The starting design is a 72-residue helical minibinder that lays its second helix across its target, a DUF2787 domain-containing protein from Vibrionaceae.

Target sequence: MSVISFAPTLLPVSNKLKSLLNQTLCDYLTQATQLNQQSADRYTFNFRDTSYNAENGGFRPVEIAINQQSSGEWNIEYITEFAYFGNYYPELERSMDFDISNNCWFTSYSGWLSLKTHQQDAKELYQLWEGNFLAYVDMDAYDQIKASC

Starting binder sequence: MEELYQEIRRALAEASLSELRVGIMVAILRVLFDGFFHAAKRAGDDALAELIDSRMADVNRGFAEMRRRNRQ

Structure prediction before any mutation:
Amino acid sequence: MSVISFAPTLLPVSNKLKSLLNQTLCDYLTQATQLNQQSADRYTFNFRDTSYNAENGGFRPVEIAINQQSSGEWNIEYITEFAYFGNYYPELERSMDFDISNNCWFTSYSGWLSLKTHQQDAKELYQLWEGNFLAYVDMDAYDQIKASC
Amino acid sequence: MEELYQEIRRALAEASLSELRVGIMVAILRVLFDGFFHAAKRAGDDALAELIDSRMADVNRGFAEMRRRNRQ
Repeated sequence: MSVISFAPTLLPVSNKLKSLLNQTLCDYLTQATQLNQQSADRYTFNFRDTSYNAENGGFRPVEIAINQQSSGEWNIEYITEFAYFGNYYPELERSMDFDISNNCWFTSYSGWLSLKTHQQDAKELYQLWEGNFLAYVDMDAYDQIKASC
Repeated sequence: MEELYQEIRRALAEASLSELRVGIMVAILRVLFDGFFHAAKRAGDDALAELIDSRMADVNRGFAEMRRRNRQ
């Protein structure tokens, strides 16, 4: 499959994001074919700034998961950003999460909130977050972009 | 991003939004400003990086005052 068709979502996911995922997946599948690996019905995409660490900061890692419906369309399962928290043994923890499949979203202040009851806030803040994320992709802030299954 | 910053400033000044709503907005602003700060530093724009830090400190102080007021 050379082009992924995405099902509608409650969040205003842009065509630019969908194109990015298509491109990244196509690159992965070309390599997987050369390694004689099978296609899958679920993929994760990881965006990393390999210089990011707790001491110096940097661009926070992002993970996006997609899965295929029986219709052949793909759902965006979640979009998660991680950050280091804590000073003693800092660990990567979610800092923001749009968990579309479970109809909830996360901020470090609120914890988990329902997309149904906080839908307008989630939509507005998602657009701001996505715009920043895509700008960082465009400036090559993430030196490692990978798909996996 | 400028729009979110100014909306938070207005909400803090007018007490027009709940603490939960403002807290969510502040959490999102921190995420956005962190990335923009690093972009400014990579571009060598120290003046912009200082502005971002100053604005974030201003928001943090205003939100902390809101939380203290709400506990009384």

Along that helix, the binder's Ile24, Ile28 and Leu32 meet a largely hydrophobic target surface that includes Met96, Trp105, Leu125 and Leu128. Salt bridges flank this patch, and binder helices 2 and 3 both reach a target loop at Tyr109.

All structures and binding outcomes here are computed rather than measured. Each design makes one or more swaps in the template, meaning the best design so far, and is compared with it.

## Design 1: F36N

Is F36N an upgrade over the template for binding?

Prediction: No, it's a large downgrade. In helix 2, binder Phe36 hydrogen-bonds to target Tyr136 through its backbone. Asparagine could keep that bond, so losing the ring's hydrophobic bulk may be the problem, though the variant cannot be placed reliably on the target.

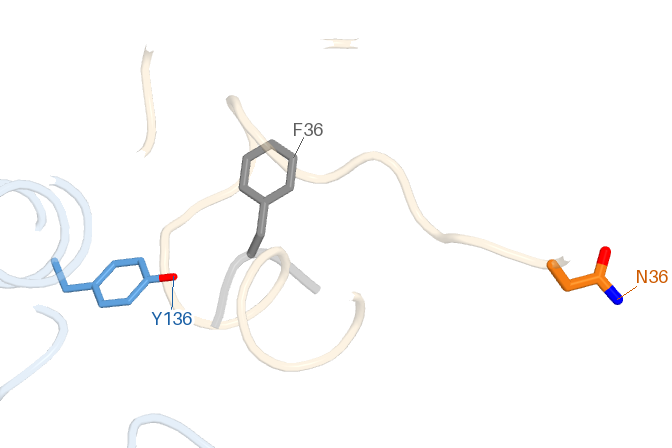
F36N laid onto the template's pose, with the old side chain gray, the new one orange and target Tyr136 blue. Each close-up shows one of several predicted models, with close polar atoms joined by dashes; a bond that most other predictions lack is treated as absent in the text.

## Design 2: A27M/V31K/L32K

Is the A27M/V31K/L32K variant a stronger binder?

Prediction: No, it's a weaker binder. Binder Met27 settles against target Met96 and Thr107 through Tyr109, and binder Lys31 forms a salt bridge with target Glu81. However, position 32 lets go of target Leu128, and binder Asp34 loses its bridge to target Arg60. Putting lysines beside a hydrophobic patch may cost more than the new contacts repay.

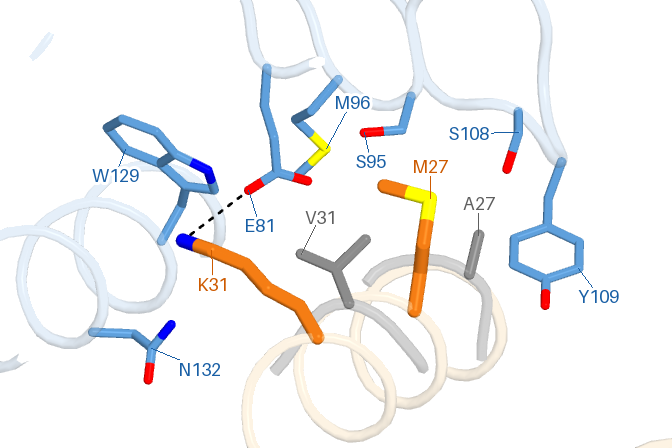
V31K and A27M near target Glu81, Met96, Tyr109 and Trp129.

## Design 3: V31M/L32P/H38R

Could V31M/L32P/H38R cost the binder some of its grip?

Prediction: Yes, the grip loosens sharply. No dependable pose emerges. In the template, binder Leu32 rests on target Leu128, and binder His38 hydrogen-bonds to the backbone of target Gly58. Proline in the middle of helix 2 is a natural suspect because it interrupts helical hydrogen bonding, but its effect is not isolated.

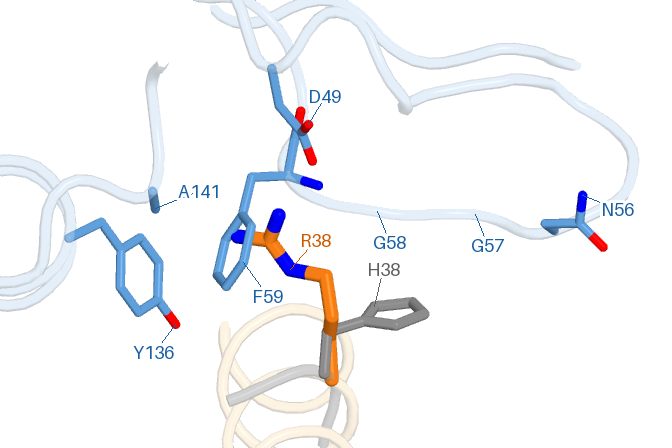
H38R laid onto the template's pose, near target Gly57, Gly58 and Phe59.

## Design 4: V31R

What does V31R do to how well the binder recognises the target?

Prediction: Recognition suffers. Binder Val31 only grazes target Glu81 and Trp129, whereas arginine presses against both and pairs with the glutamate's charge. Farther along helix 2, hydrogen bonds to target Tyr136 and Gly58 disappear, as does contact with Met139. Accommodating the long side chain may unseat that end of the helix.

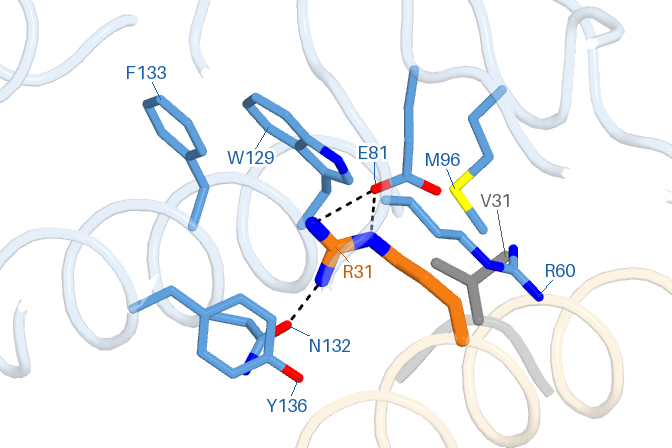
V31R among target Arg60, Glu81, Trp129 and Tyr136.

## Design 5: R67L

How would you describe the impact of R67L on binding?

Prediction: Negative, most likely. Binder Arg67, in helix 3, brushes target Tyr109, while leucine finds no lasting partner. Helix 2 gains contacts with target Thr107 and Ser110 but loses others at Gly57, Gly58 and Met139, suggesting an indirect effect on how the binder sits.

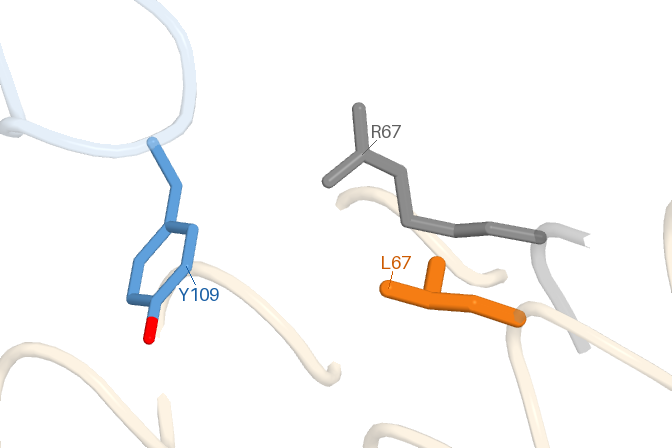
R67L near target Tyr109.

## Design 6: A27H

How does A27H alter the interaction between binder and target?

Prediction: The interaction is diminished. Binder Ala27 sits lightly against target Thr107, Ser108 and Tyr109. A histidine ring may be too bulky there, although the variant's placement is too uncertain to show it.

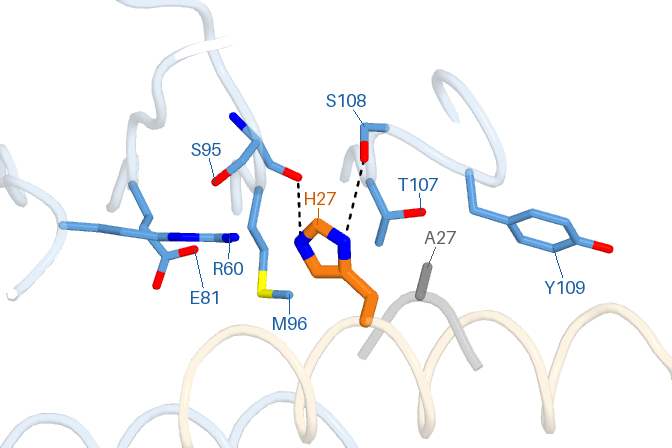
A27H facing target Met96, Thr107, Ser108 and Tyr109.

## Design 7: V31L/L32Y/R67M

Is V31L/L32Y/R67M an upgrade over the template?

Prediction: No, it's a steep downgrade. Binder Val31 and Leu32 face the target helix carrying Leu128, Trp129 and Asn132, and enlarging both could crowd it. With no trustworthy pose and binder Arg67 also replaced, the cause stays open.

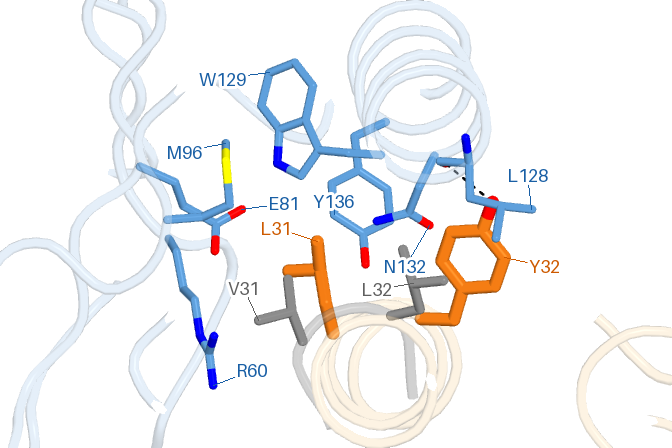
V31L and L32Y near target Leu128, Trp129 and Asn132.

## Design 8: A27W

Is the A27W variant a stronger binder?

Prediction: No, it's weaker. Binder Trp27 reaches target Ser95 and Met96 and hydrogen-bonds to Ser108. Meanwhile, binder Ile28 loses target Met96, and binder Glu19 loses its hydrogen bond to target Tyr109. As with histidine, the likely lesson is that a large residue here disturbs the surrounding fit.

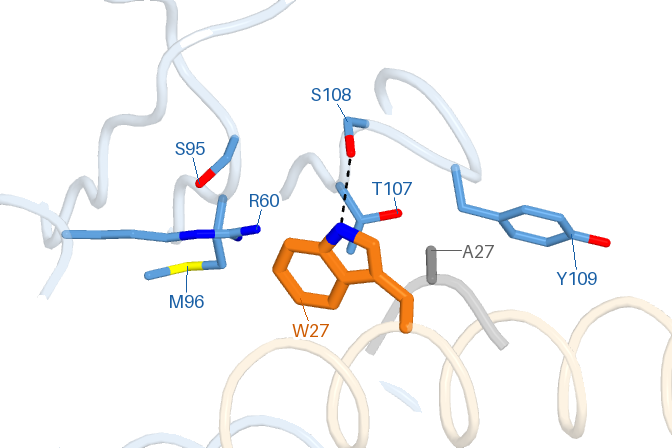
A27W beside target Ser95, Met96, Ser108 and Tyr109.

## Design 9: I28S/G35I/F63D

Could I28S/G35I/F63D loosen the binder's grip?

Prediction: Yes, and by a lot. Serine removes the hydrophobic bulk that binder Ile28 offers target Met96 and Leu125. Isoleucine adds bulk near target Phe59 and Tyr136, and aspartate replaces the ring lying against target Tyr109. Any of these could contribute, and the model finds no convincing arrangement.

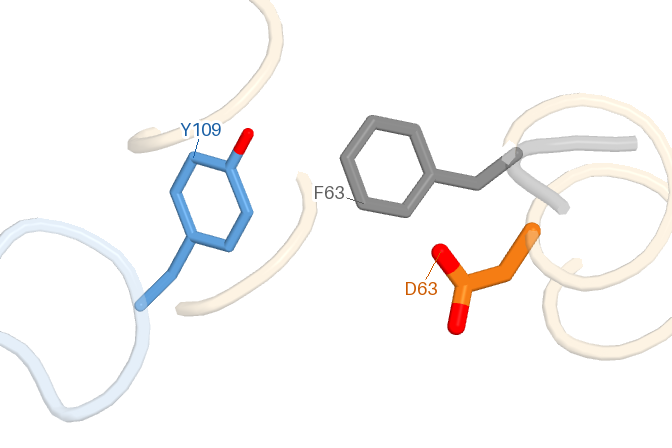
F63D laid onto the template's pose, beside target Tyr109.

## Design 10: L4W

How does L4W affect recognition of the target?

Prediction: Recognition suffers. Binder Leu4 reaches from helix 1 to target Leu128, and tryptophan does the same. The contacts don't explain the decline.

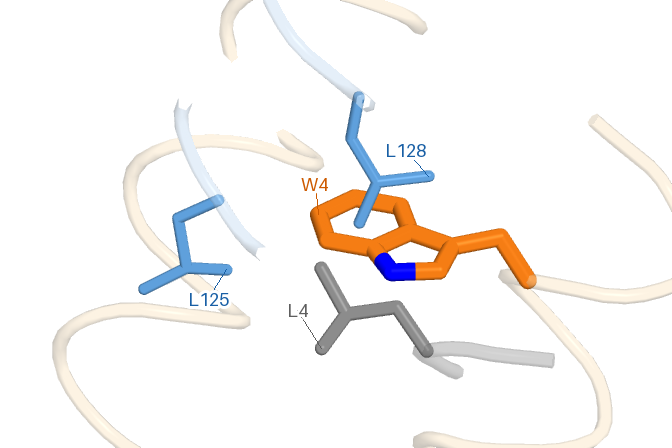
L4W near target Leu125 and Leu128.

## Design 11: D34E/A39L/R67F

What is the impact of D34E/A39L/R67F on binding?

Prediction: Negative, most likely. In the template, binder Asp34 pairs with target Arg60, and binder Ala39 touches target Met139. Their replacements keep similar chemistry but are longer, which may spoil the spacing. The new contacts are uncertain, and Phe67 in binder helix 3 could also matter.

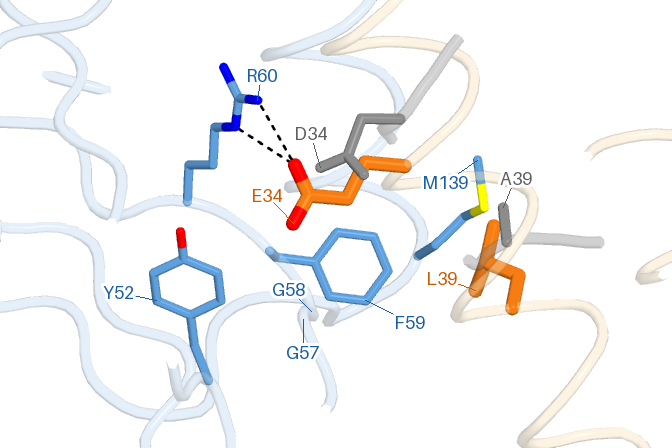
D34E and A39L near target Phe59, Arg60 and Met139.

## Design 12: L20M/D34P/F36I

How does L20M/D34P/F36I change the interaction?

Prediction: The interaction is diminished. These helix 2 positions originally meet target Tyr109, Arg60 and Tyr136, respectively. Proline cannot make aspartate's salt bridge and may bend the helix, but without a settled pose or separate swaps, that remains a guess.

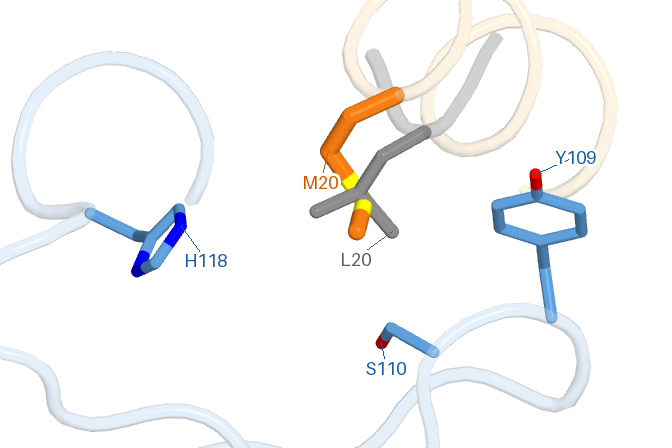
L20M near target Tyr109, Ser110 and His118.

## Design 13: L4I/G23K/I24D

Is L4I/G23K/I24D an upgrade for binding?

Prediction: No, it's a major downgrade. The variant has no clear seat on the target. Binder Ile24 normally nestles against target Trp105, Ser110 and Leu113, where burying aspartate's charge would probably be costly. Binder Lys23 might also crowd target Tyr109, and the helix 1 swap cannot be ruled out.

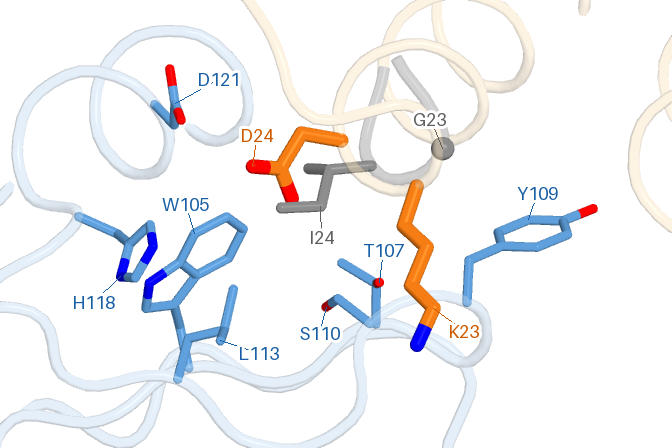
I24D and G23K near target Trp105, Tyr109 and Leu113.

## Design 14: L20M/G23W/V31Y

Is the L20M/G23W/V31Y variant a stronger binder?

Prediction: No, it's much weaker. Binder Gly23 skims target Tyr109, and binder Val31 skims target Met96 and Trp129. Such light contact need not mean spare room. Large aromatic rings may hold helix 2 away, though no reliable pose confirms this.

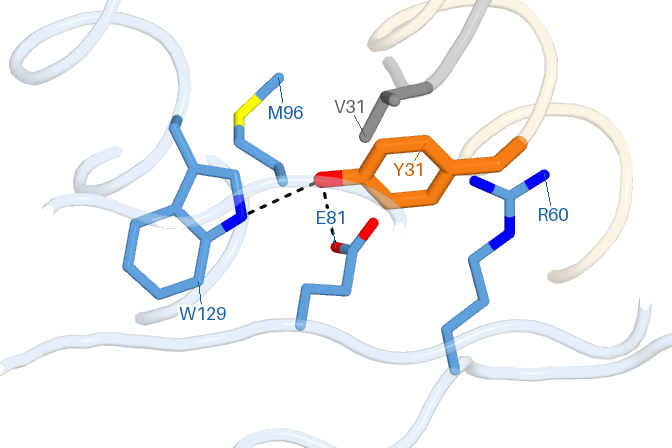
V31Y among target Arg60, Glu81, Met96 and Trp129.

## Design 15: I28L/D34Y/R67M

Could I28L/D34Y/R67M cost the binder some grip?

Prediction: Yes, the grip loosens. Leucine changes the shape presented to target Met96 and Leu125, while tyrosine removes the charge that pairs with target Arg60. Either could matter, as could replacing binder Arg67, and the modelled complex is too doubtful to decide.

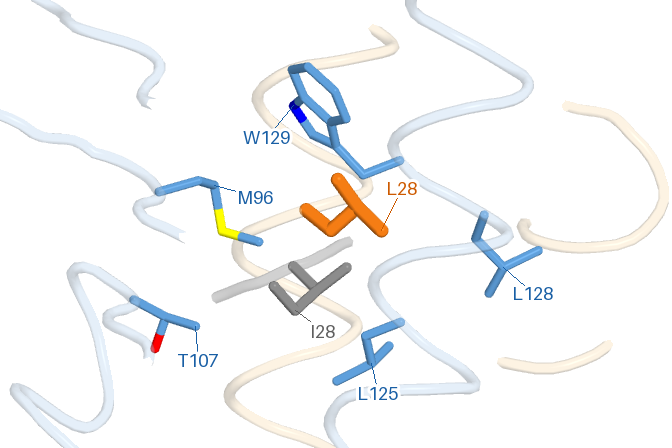
I28L near target Met96, Leu125 and Leu128.

## Design 16: F63R

What effect does F63R have on recognition of the target?

Prediction: Recognition improves greatly. In helix 3, binder Phe63 leans on target Tyr109. Arginine keeps that contact and adds a hydrogen bond to the tyrosine's backbone. It probably suits this loop because its long stem can lie against a ring while its tip donates hydrogen bonds.

The pose also shifts. Binder Leu20 moves from target Tyr109 to Leu113, and binder Val26 now meets that tyrosine. Binder Glu19 gives up its hydrogen bond there, and binder Leu4 leaves target Leu128. F63R is carried forward as the new template.

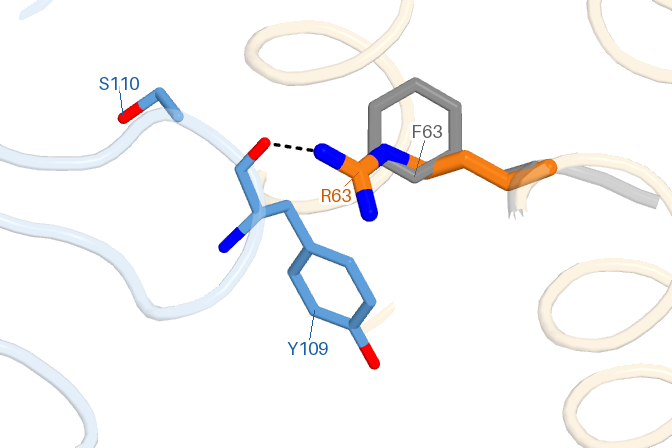
F63R beside target Tyr109 and Ser110, with the old binder laid onto the new pose.

## Design 17: R30Y/R42K/R63A

How would you describe the impact of R30Y/R42K/R63A?

Prediction: Negative, most likely. Binder Tyr30 replaces a close approach of like charges with a hydrogen bond to target Arg60, but forfeits a salt bridge to target Glu81. Binder Lys42 still touches target Met139, while binder Val31 loses target Met96. Alanine at position 63 no longer holds target Tyr109, a plausible contributor given the effect of F63R alone. The template stays.

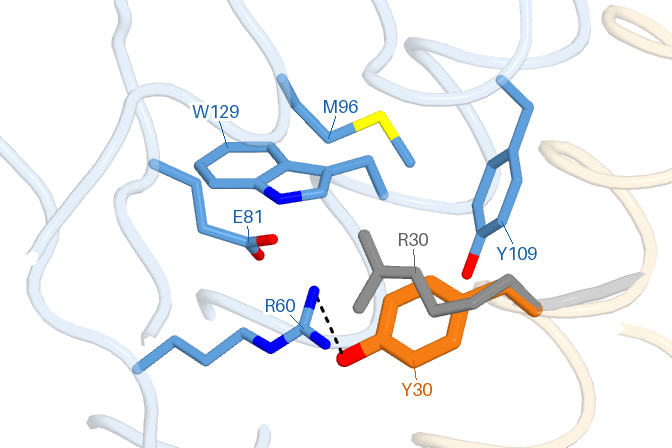
R30Y among target Arg60, Glu81, Met96 and Tyr109.

## Design 18: D58E/N60E/R67Q

How does D58E/N60E/R67Q alter the interaction?

Prediction: The interaction is enhanced. All three swaps lie in helix 3. Binder Asn60 already hydrogen-bonds to target Tyr109, and the longer glutamate does so while also resting against it. Positions 58 and 67 have no persistent target contact before or after. That makes N60E a plausible source of the gain, though it is never tested alone. All three swaps are kept.

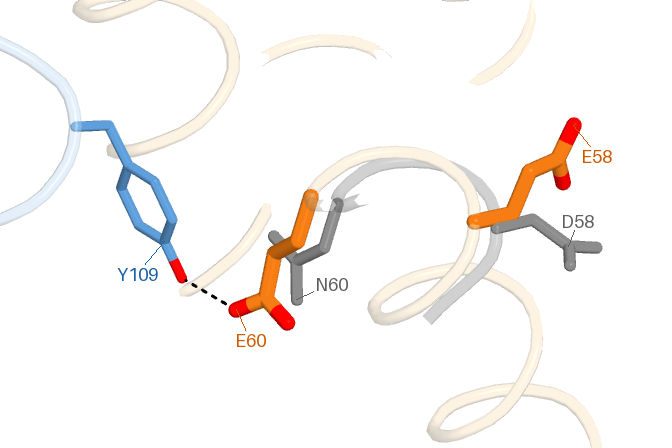
N60E and D58E, shown with target Tyr109.

## What this target wants

The best design overall is D58E/N60E/F63R/R67Q, predicted to bind far better than the start, with a confidently modelled interface.

Final binder sequence: MEELYQEIRRALAEASLSELRVGIMVAILRVLFDGFFHAAKRAGDDALAELIDSRMAEVERGRAEMQRRNRQ

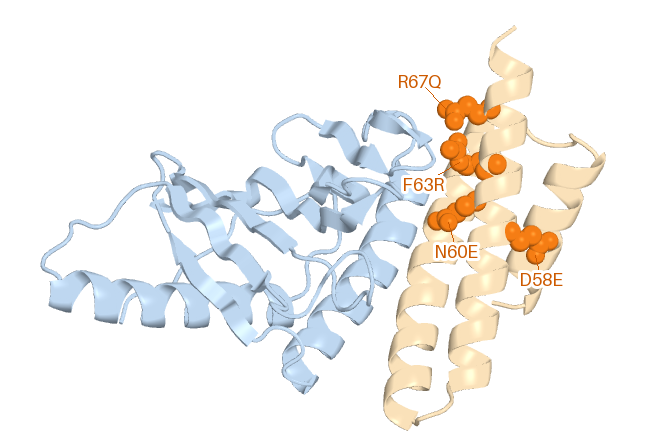
The final complex, with the target pale blue, the binder pale orange and side chains that differ from the start as orange spheres.

The predictions favor a central helix with modestly sized hydrophobic side chains. Binder Leu20 and Ile24 cover the target's Trp105 and Leu113 patch, while binder Ile28, Val31 and Leu32 cover target Met96, Leu125, Leu128 and Trp129. Around them, binder Arg21 and Arg30 pair with target Asp121 and Glu81, and binder Asp34 and His38 meet target Tyr136.

On helix 3, they favor long polar side chains that can both lie against target Tyr109 and hydrogen-bond to it. The evidence is clearest for arginine at binder position 63 and suggestive for glutamate at 60.

They also favor keeping the binder's Leu4 and Phe36, a small alanine at 27 and a compact valine at 31. Prolines in helix 2 and charges on its hydrophobic face look best avoided, though most of that evidence comes from combined swaps. So does extra bulk that wins a local contact at the expense of the fit along the rest of the helix.